# Reshaping a nanobody against an Entamoeba proteasome subunit

The target, from the Entamoeba proteasome endopeptidase complex: MEFTHNAYQPISLGTTIIGVVYNGGVLLGADGRTSMGSIVVNRCKNKIRMVSDSIGMCTAGTAAHSETIGDYVKHALRMYTAQTGEEPTVLAAATSIKNIIYGNKSFLSSSVVCGGYDPVNGATLYRILQSGAMKQDDICVGGSGSTYIWGYCDAHFKKNMTFEEAKQFIVTAVSLAIYRDGSSGGIIHTVNITAEGVQSEFITGDKVPVPQN

The starting nanobody: QVQLQESGGGLVQAGGSLRLSCAASEHTFSIRTAGWFRQAPGKEREFVAAINLDVDHEYYADSVKGRFTISRDNAKRTQYLQMSSLKPEDTAVYYCAAARGGTFWRKEETYDYWGQGTQVTVSS

Computed backbone of the complex, before any changes:
């Protein structure tokens, strides 16, 4: 038996994060597990935060880094609104995240799915990788669980989904990751972002779908 | 069942401040959204402020941004509305509200629990 011991090991989100653009907005999804190495420390951790009224951020990586990125971006966007009188665009939020990650990539261990609604570009979604690379897409996945769900996402994602279709897609994708990834687990959290507002849901233990063969 | 009770209302001069409190019963389930609404005489009830705890975000009506601050102390099961720079048009009955889910914060019909209301009167 090998003892692996790291006194400085940060708390990891150990995460599956996902977002999709659908015909009514953006739907973000994540599992609730937090771990320290292979030790599970939280089964209900919230990995999705709003950084403005209509822009959300899913985070994967270390919990401390992810929370710090979120706090900084939220403050930066509030200052932007105070100075300009304008609500930030999703691109502005994603760019702020990118700059933080890129400027600190030697010691940050976080990746992000950023999405939401703004009146300039409508519903949009960005992936920011741990390297700081940023890409806009209609579907973005991240975290350790993403390796287990790409086949499902490639086979089942379609443009112009309804809310119900997008919710089913995300819940199924995150459920597959929870089933297969030792680092993903807990609950499924979804956040729906539209021009009309933001709605969130938690799917708890007895409501997590059983993956089907 | 959760019951909500507001306190802190009253009469205040324009430019003044008030802090409203809203306490939940001792048998409270987890609240995921906390909100404040108000109803002026002859008008429909309107959104004032909310915290969505699921996504860690505070929302404000445009008419109160920069003047009102919502907060919540989960340990005390109490939500607050700090009102400053009050205007005569802020005169209304203020209601606290709560939801078990991360509800659409602006839509009163999505809130599960409501207080009885407290009167705030702002004199010119």
């Amino acid at each position: 038996m090998e003892f692996t011991h790291n006194a400085y090991q940060p708390i990891s989100l150990g995460t599956t994060i996902i977002g999709v653009v659908y015909n009514g907005g953006v739907l973000l999804g994540a599992d609730g597990r937090t771990s320290m190495g292979s030790i599970v420390v939280n089964r209900c951790k919230n990995k999705i935060r709003m950084v403005s009224d209509s822009i959300g951020m899913c985070t994967a990586g270390t919990a401390a880094h992810s929370e710090t990125i979120g706090d900084y971006v939220k403050h930066a966007l509030r200052m932007y609104t105070a100075q300009t009188g304008e609500e930030p665009t999703v691109l502005a939020a994603a760019t702020s995240i990118k700059n933080i990650i890129y400027g600190n990539k030697s010691f940050l261990s976080s990746s992000v799915v950023c999405g939401g609604y703004d009146p300039v570009n409508g519903a949009t979604l960005y992936r920011i990788l741990q390297s700081g690379a940023m890409k806009q897409d209609d579907i973005c996945v991240g975290g350790s669980g993403s390796t287990y769900i790409w086949g499902y996402c490639d086979a089942h994602f379609k443009k112009n989904m309804t809310f119900e279709e997008a919710k089913q897609f995300i819940v199924t994708a995150v459920s597959l990751a929870i089933y297969r990834d030792g680092s993903s687990g807990g609950i499924i959290h979804t956040v729906n972002i539209t021009a009309e507002g933001v709605q969130s849901e938690f799917i708890t233990g007895d409501k997590v779908p059983v993956p089907q063969n | 069942q959760v019951q909500l009770q507001e306190s802190g209302g009253g009469l205040v001069q324009a430019g003044g401040s008030l802090r409203l409190s809203c306490a939940a019963s001792e048998h409270t389930f987890s609240i995921r959204t906390a909100g404040w609404f108000r109803q002026a005489p002859g008008k429909e009830r309107e959104f004032v402020a909310a915290i969505n705890l699921d996504v860690d975000h505070e929302y404000y009506a445009d008419s109160v941004k920069g003047r009102f601050t919502i907060s919540r102390d989960n340990a005390k099961r109490t939500q607050y509305l700090q009102m400053s720079s009050l205007k005569p048009e802020d005169t209304a009955v203020y209601y606290c509200a709560a939801a078990r889910g991360g509800t659409f914060w602006r839509k009163e019909e999505t809130y599960d629990y409501w207080g009885q209301g407290t009167q705030v009167t702002v004199s010119s």

The site centered on two stretches of the target's strands and adjoining loops, Asn46 to Asp53 and Glu196 to Phe202, with Lys74 on a nearby helix. The nanobody's CDR2 lay mainly along the first and its CDR3 along the second. Numbering is sequential along each chain and follows no antibody scheme. Every structure and binding outcome here was computed, and none was measured.

## V55Q/G102L

The first variant, V55Q/G102L, was predicted to impair binding relative to the starting design. The binder's Val55 had packed against the target's Arg49, Met50 and Val191, and both it and Gly102 had made backbone hydrogen bonds, to target Met50 and Ser200 respectively. The variant had no reliable pose. A polar amide may have suited the greasy patch poorly, or leucine may have crowded the strand.

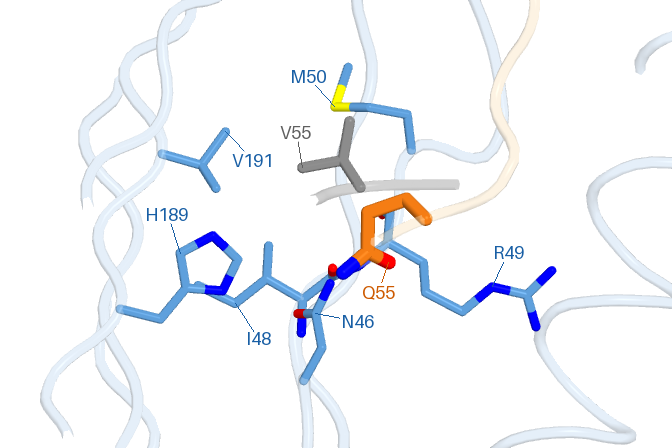
V55Q overlaid on the earlier pose, with the old side chain gray, the new one orange, and target residues including Arg49, Met50 and Val191 blue. In every panel, a dashed line is a polar contact in that particular model; the discussion ignores those that don't recur across predictions.

## D54G/G102D

D54G/G102D also brought a predicted loss. Asp54 in CDR2 had hydrogen-bonded to the target's Asn46 and Ser200 and rested against Phe202. Glycine removed that side chain, while aspartate put a charge where CDR3 met the target's backbone. With no dependable placement, the two effects could not be separated.

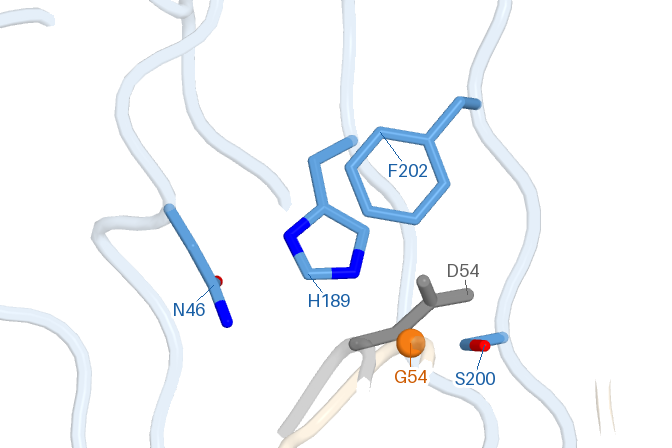
D54G beside the target's Asn46, Ser200 and Phe202.

## D54T/D56T/Y59T

Three threonines in CDR2, D54T/D56T/Y59T, were computed to be unfavorable. They replaced Asp54, the Asp56 that formed a salt bridge with target Arg49, and the Tyr59 that lay against target Asp53. The binding geometry became uncertain, perhaps because short, branched threonine could reproduce neither the charges nor the ring.

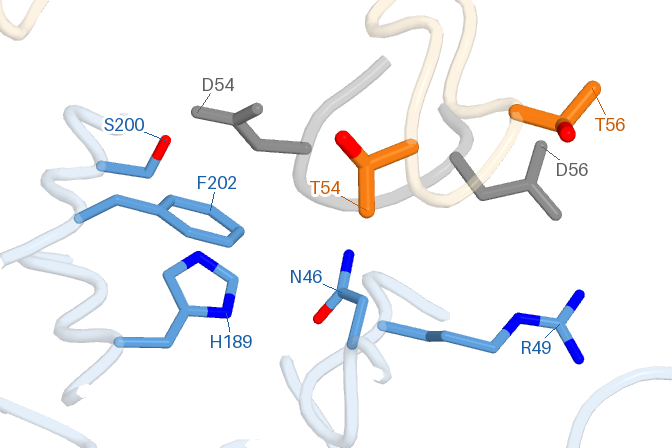
D54T and D56T overlaid on the earlier pose, near target Asn46, Arg49 and Ser200.

## D56Y/H57Y/E108P

D56Y/H57Y/E108P produced a large predicted gain and became the best design so far. Tyr56 gave up aspartate's salt bridge, instead packing against the target's Asn46 and Arg49 and hydrogen-bonding to the Asn46 backbone. Tyr57 kept histidine's packing on target Met50, Ser52 and Asp53 and extended it to Val51 and Lys74. Its hydrogen bonds to Asp53 remained, while those to Ser52 and Lys74 went.

Position 108 in CDR3 made no lasting contact before or after. Broader aromatic coverage was a plausible explanation, although no substitution could be credited alone.

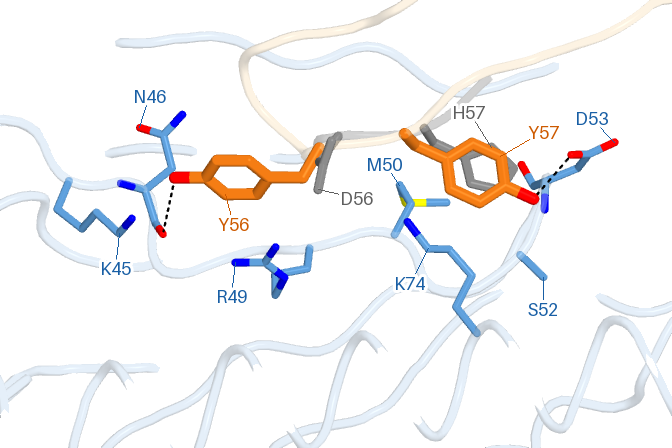
H57Y and D56Y among target Asn46, Arg49, Met50, Asp53 and Lys74.

## L53Q/G102L

Against this new design, L53Q/G102L was predicted to impair binding. The binder's position 53 went from no stable contact to grazing target Asn46. Leu102 packed along the target's Gln199, Ser200 and Glu201, but glycine's backbone hydrogen bonds to Gln199 and Ser200 were gone. Added packing apparently did not repay the lost backbone pairing, though Gln53 may have contributed.

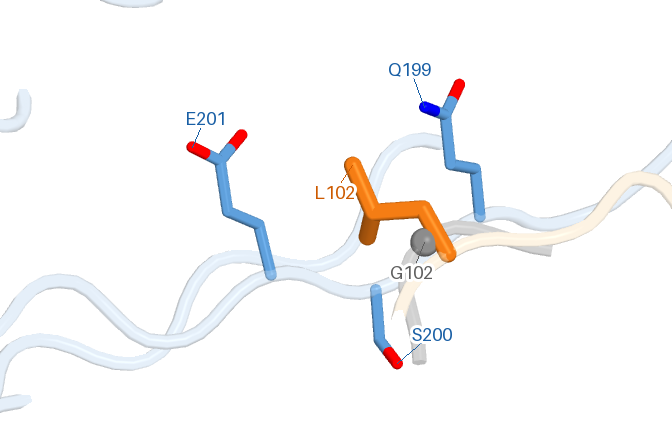
G102L beside target Gln199, Ser200 and Glu201.

## F104E

The single substitution F104E caused a large predicted loss. Phe104 in CDR3 had lain across the target's Gly197, Val198 and Gln199, and with glutamate no convincing pose remained. A flat ring can cover exposed backbone, whereas a carboxylate is costly to shield from water and might also have been repelled by target Glu196.

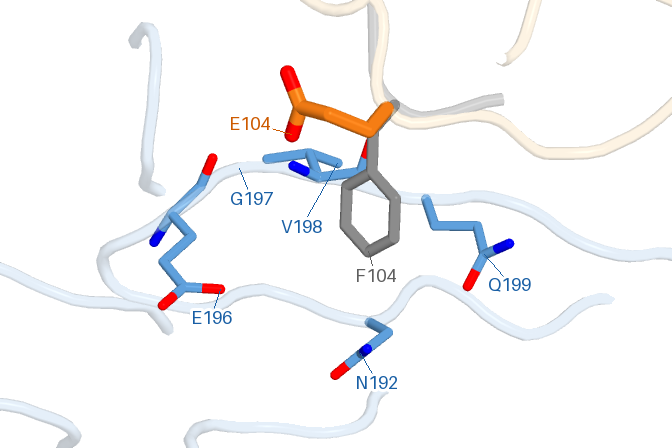
F104E overlaid on the earlier pose, near target Glu196 through Gln199.

## Y57F/F104L/R106D

Y57F/F104L/R106D was computed to be strongly unfavorable. It removed the hydroxyl from Tyr57, which had hydrogen-bonded to target Asp53, and traded the Phe104 ring for a smaller side chain. It also placed an acid at CDR3 position 106, where arginine had brushed that same aspartate. Any of these could have mattered, and the variant could not be placed reliably.

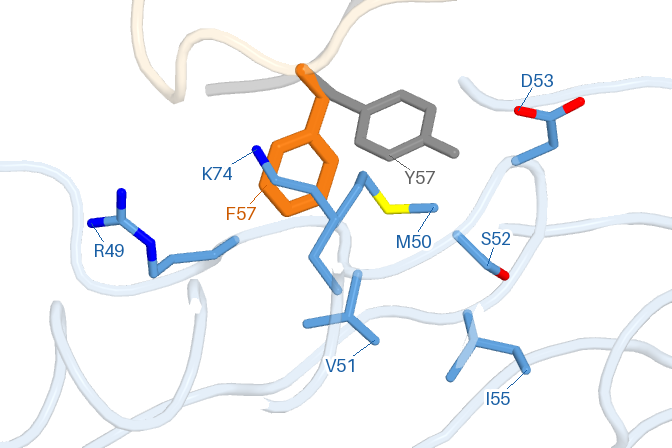
Y57F overlaid on the earlier pose, near target Met50, Ser52, Asp53 and Lys74.

## R32V/G101R

R32V/G101R was predicted to improve binding and was carried forward. Arg32 in CDR1 had by then no persistent contact, and valine only grazed target Ser200, as did both glycine and arginine at CDR3 position 101. The binder's Asp54 even lost its hydrogen bond to Ser200. These contacts did not explain the gain.

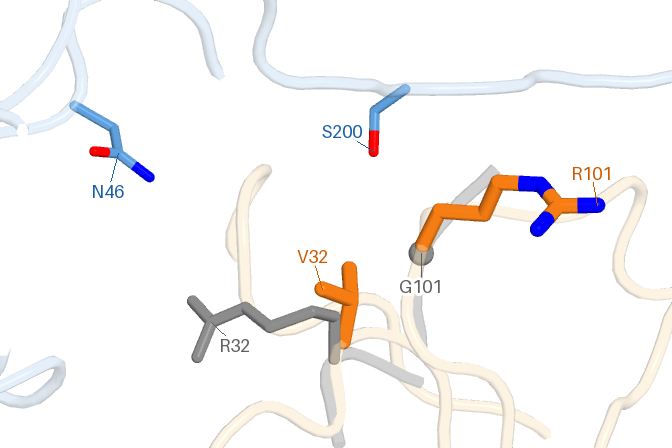
R32V and G101R with target Asn46 and Ser200.

## Y57Q

On its own, Y57Q gave a large predicted loss. Gln57 hydrogen-bonded to the target's Asp53 and Lys74, but its packing shrank to Met50 and Ser52, and the bond to the Asp53 backbone disappeared. New hydrogen bonds from binder residues 54, 56 and 102 did not compensate. Polar groups alone seemed unable to replace tyrosine's broad, rigid surface.

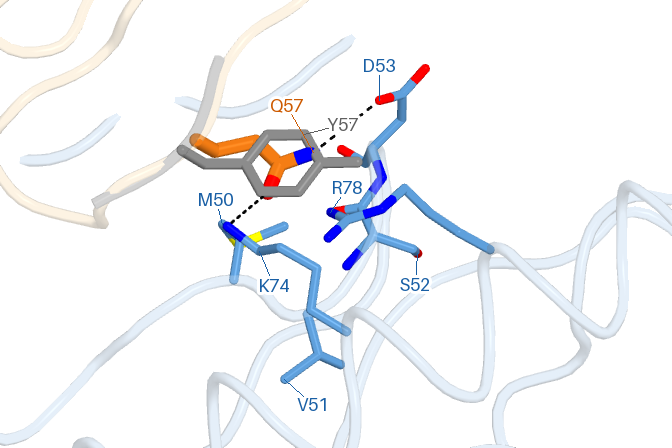
Y57Q among target Met50 through Asp53 and Lys74.

## T33Q

T33Q was computed to be favorable and joined the best design so far. Neither threonine nor glutamine at this CDR1 position touched the target consistently, but the binder's Gly102 gained another backbone hydrogen bond to target Ser200. The effect may therefore have been indirect, through the positioning of CDR3.

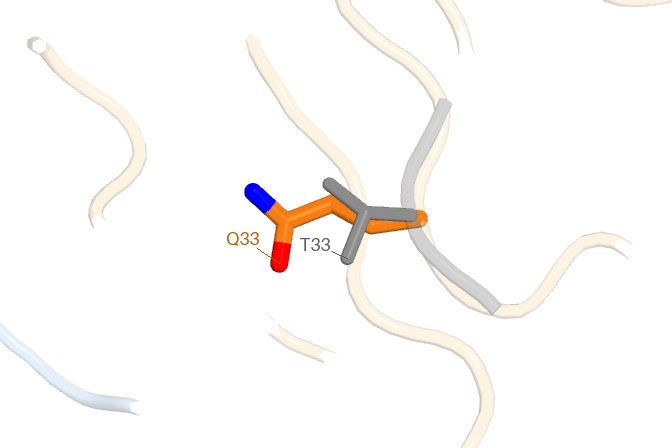
T33Q, with no target residue close enough to be drawn.

## D54Y/Y57I/R106K

With D54Y/Y57I/R106K came a large predicted loss and no trustworthy pose. A bulky ring replaced Asp54 beside the target's Asn46 and Phe202, while isoleucine lacked both the ring and the hydroxyl that Tyr57 had offered around target Asp53. Arg106 had only skimmed target Glu196, and lysine kept its charge, so the CDR2 substitutions were the likelier causes.

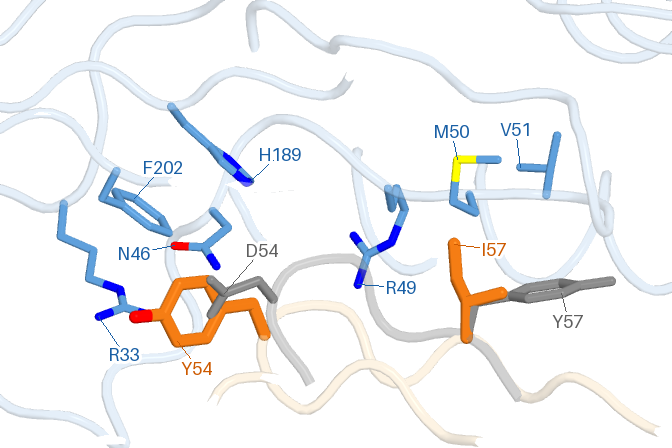
Y57I and D54Y overlaid on the earlier pose, near target Asn46, Met50, Val51 and Phe202.

## Y56F/Y59W/F104G

Y56F/Y59W/F104G was predicted to impair binding severely. Phe56 still packed on the target's Asn46 and Arg49 but lost the hydrogen bond to the Asn46 backbone. Trp59 added a hydrogen bond to the backbone of target Asp53 and reached Val198. Gly104, however, made only glancing contact where phenylalanine had covered target Glu196 through Gln199.

The binder's Asn52 and Gly102 each lost a hydrogen bond to target Ser200, and its Lys107 lost a salt bridge to Glu196. New salt bridges from binder Glu58 and Lys65 did not rescue the variant, suggesting that they could not replace the CDR3 contacts.

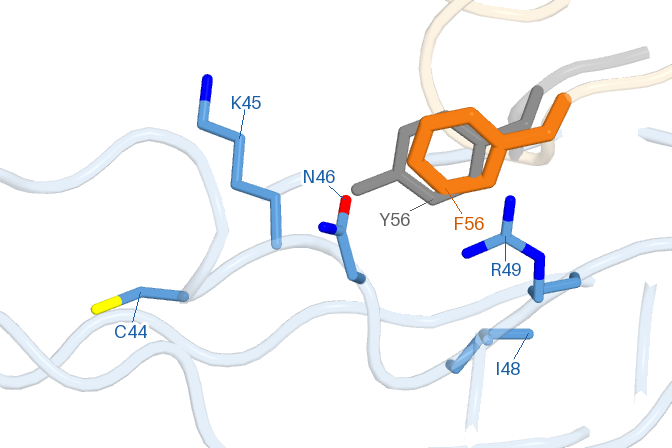
Y56F beside target Lys45, Asn46 and Arg49.

## R101Y/G102T/T103I

Three neighboring CDR3 substitutions, R101Y/G102T/T103I, were computed to be highly unfavorable. Tyr101 lost arginine's light touch on target Ser200, Thr102 lost glycine's backbone hydrogen bonds to it, and Ile103, like threonine before it, stayed at the fringe of target Val198. The binder's Phe104 also came off Val198, and its Lys107 left Glu196. Two adjacent branched residues may have kept the loop from lying along the strand.

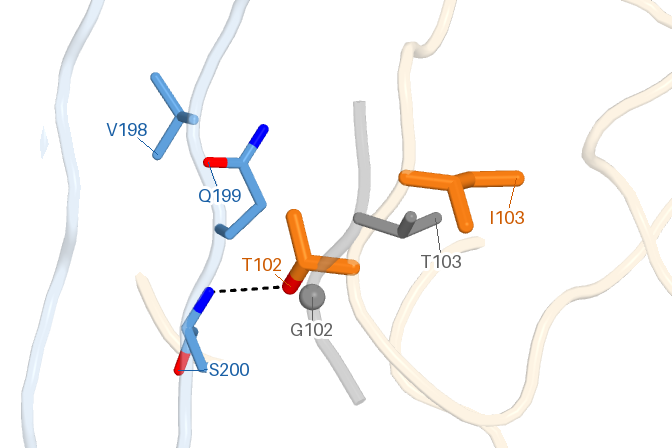
G102T and T103I beside target Val198, Gln199 and Ser200.

## Y57Q/E58N

Y57Q/E58N resulted in a predicted loss. Gln57 again hydrogen-bonded to the target's Asp53 and Lys74 while covering less than tyrosine had, and position 58 merely brushed Asp53 with either side chain. The loss was milder than with Y57Q alone, but the parent now carried T33Q, so Asn58 could not be credited with the difference.

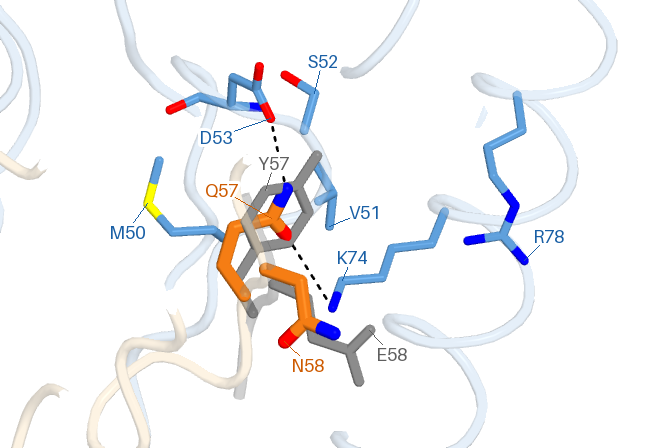
Y57Q and E58N near target Ser52, Asp53, Lys74 and Arg78.

## S30L/Y57W/G102I

For S30L/Y57W/G102I, the predicted loss was large, and the pose was unresolved. Ser30 in CDR1 had made no steady contact. Tryptophan may have fitted poorly where Tyr57 met the target's Met50 through Asp53, and isoleucine may have obstructed the pairing of Gly102 with target Ser200.

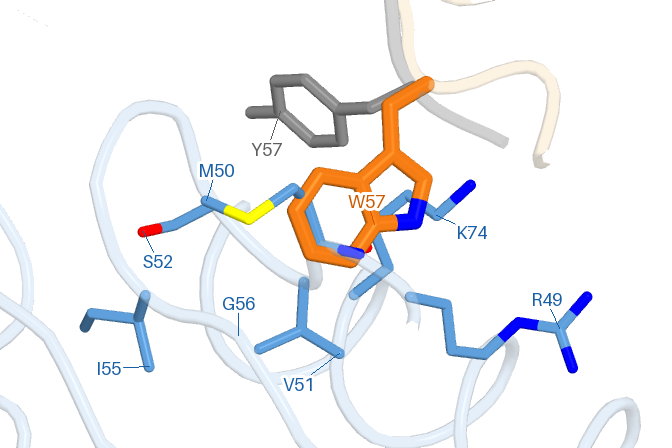
Y57W overlaid on the earlier pose, near target Met50, Val51, Ser52 and Lys74.

## V32P/Y56F/Y59V

V32P/Y56F/Y59V was predicted to impair binding substantially. Pro32 lost valine's faint contact with target Ser200, and Val59 still rested on target Asp53. Phe56 kept its packing but lost the hydrogen bonds to the target's Asn46 and Lys74. The binder's Asn52 and Gly102 each lost a bond to Ser200, although Asp54 gained one and Arg106 formed a salt bridge with target Asp53. The missing hydroxyl at 56 was one plausible cause, and proline's constraint on CDR1 another.

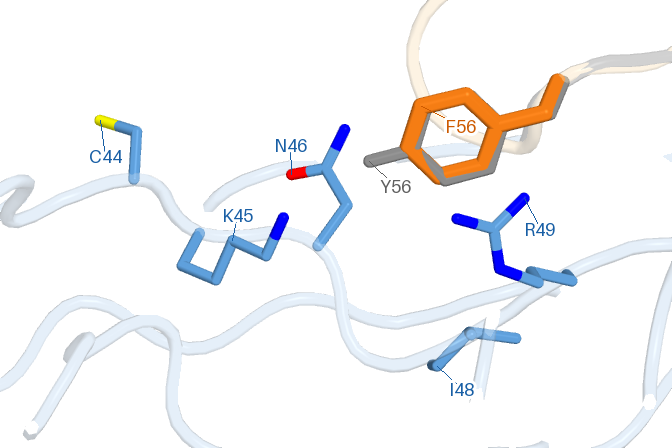
Y56F near target Cys44, Asn46 and Arg49.

## R101N

R101N left predicted binding essentially unchanged and was not adopted. Arginine had grazed target Ser200, whereas asparagine packed against Glu201. A positive charge therefore seemed unnecessary at this edge of the interface.

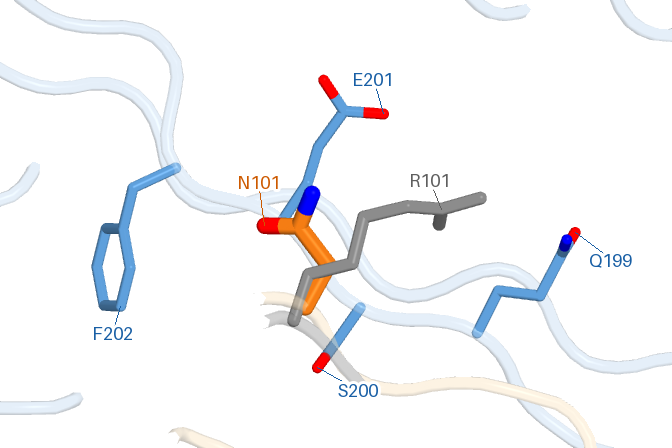
R101N beside target Ser200 and Glu201.

## What the target wanted from a binder

The best design overall carried R32V/T33Q/D56Y/H57Y/G101R/E108P, with a confidently modelled interface and a large predicted gain over the start.

Its sequence: QVQLQESGGGLVQAGGSLRLSCAASEHTFSIVQAGWFRQAPGKEREFVAAINLDVYYEYYADSVKGRFTISRDNAKRTQYLQMSSLKPEDTAVYYCAAARRGTFWRKPETYDYWGQGTQVTVSS

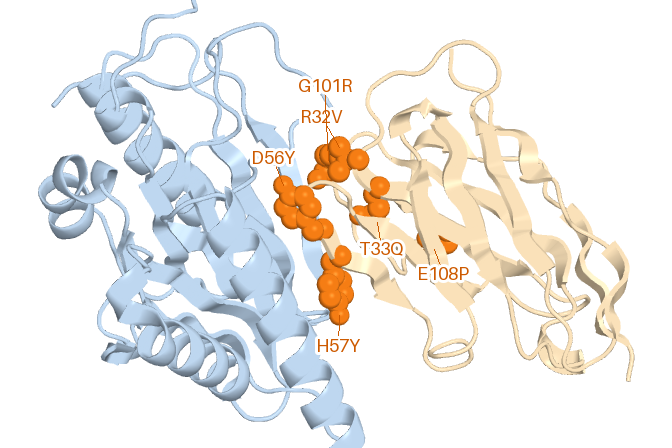
The final complex, with the target pale blue, the binder pale orange and the side chains that differ from the start as orange spheres.

The predictions favored two anchors, each combining backbone pairing with aromatic packing. In CDR2, hydrophobic Val55 paired with target Met50, flanked by Asp54 against Asn46 and Phe202 and by Tyr56 against Asn46 and Arg49. Tyr57 supplied both a broad ring and hydrogen bonding around target Asp53, which Tyr59 and CDR3's Trp105 also contacted. In CDR3, Gly102 paired with target Ser200, Phe104 covered Glu196 through Gln199, and Lys107 supplied a positive charge for Glu196.

The clearest things to avoid were glutamine at binder position 57 and glutamate at 104, each a large predicted loss by itself. The predictions also favored keeping Gly102, Asp54 and the Tyr56 hydroxyl, although these were only ever replaced alongside other residues. Position 101 accepted either arginine or asparagine, and Gln33 was favored without direct contact. Extra salt bridges or hydrogen bonds elsewhere did not make up for a weakened anchor in these models.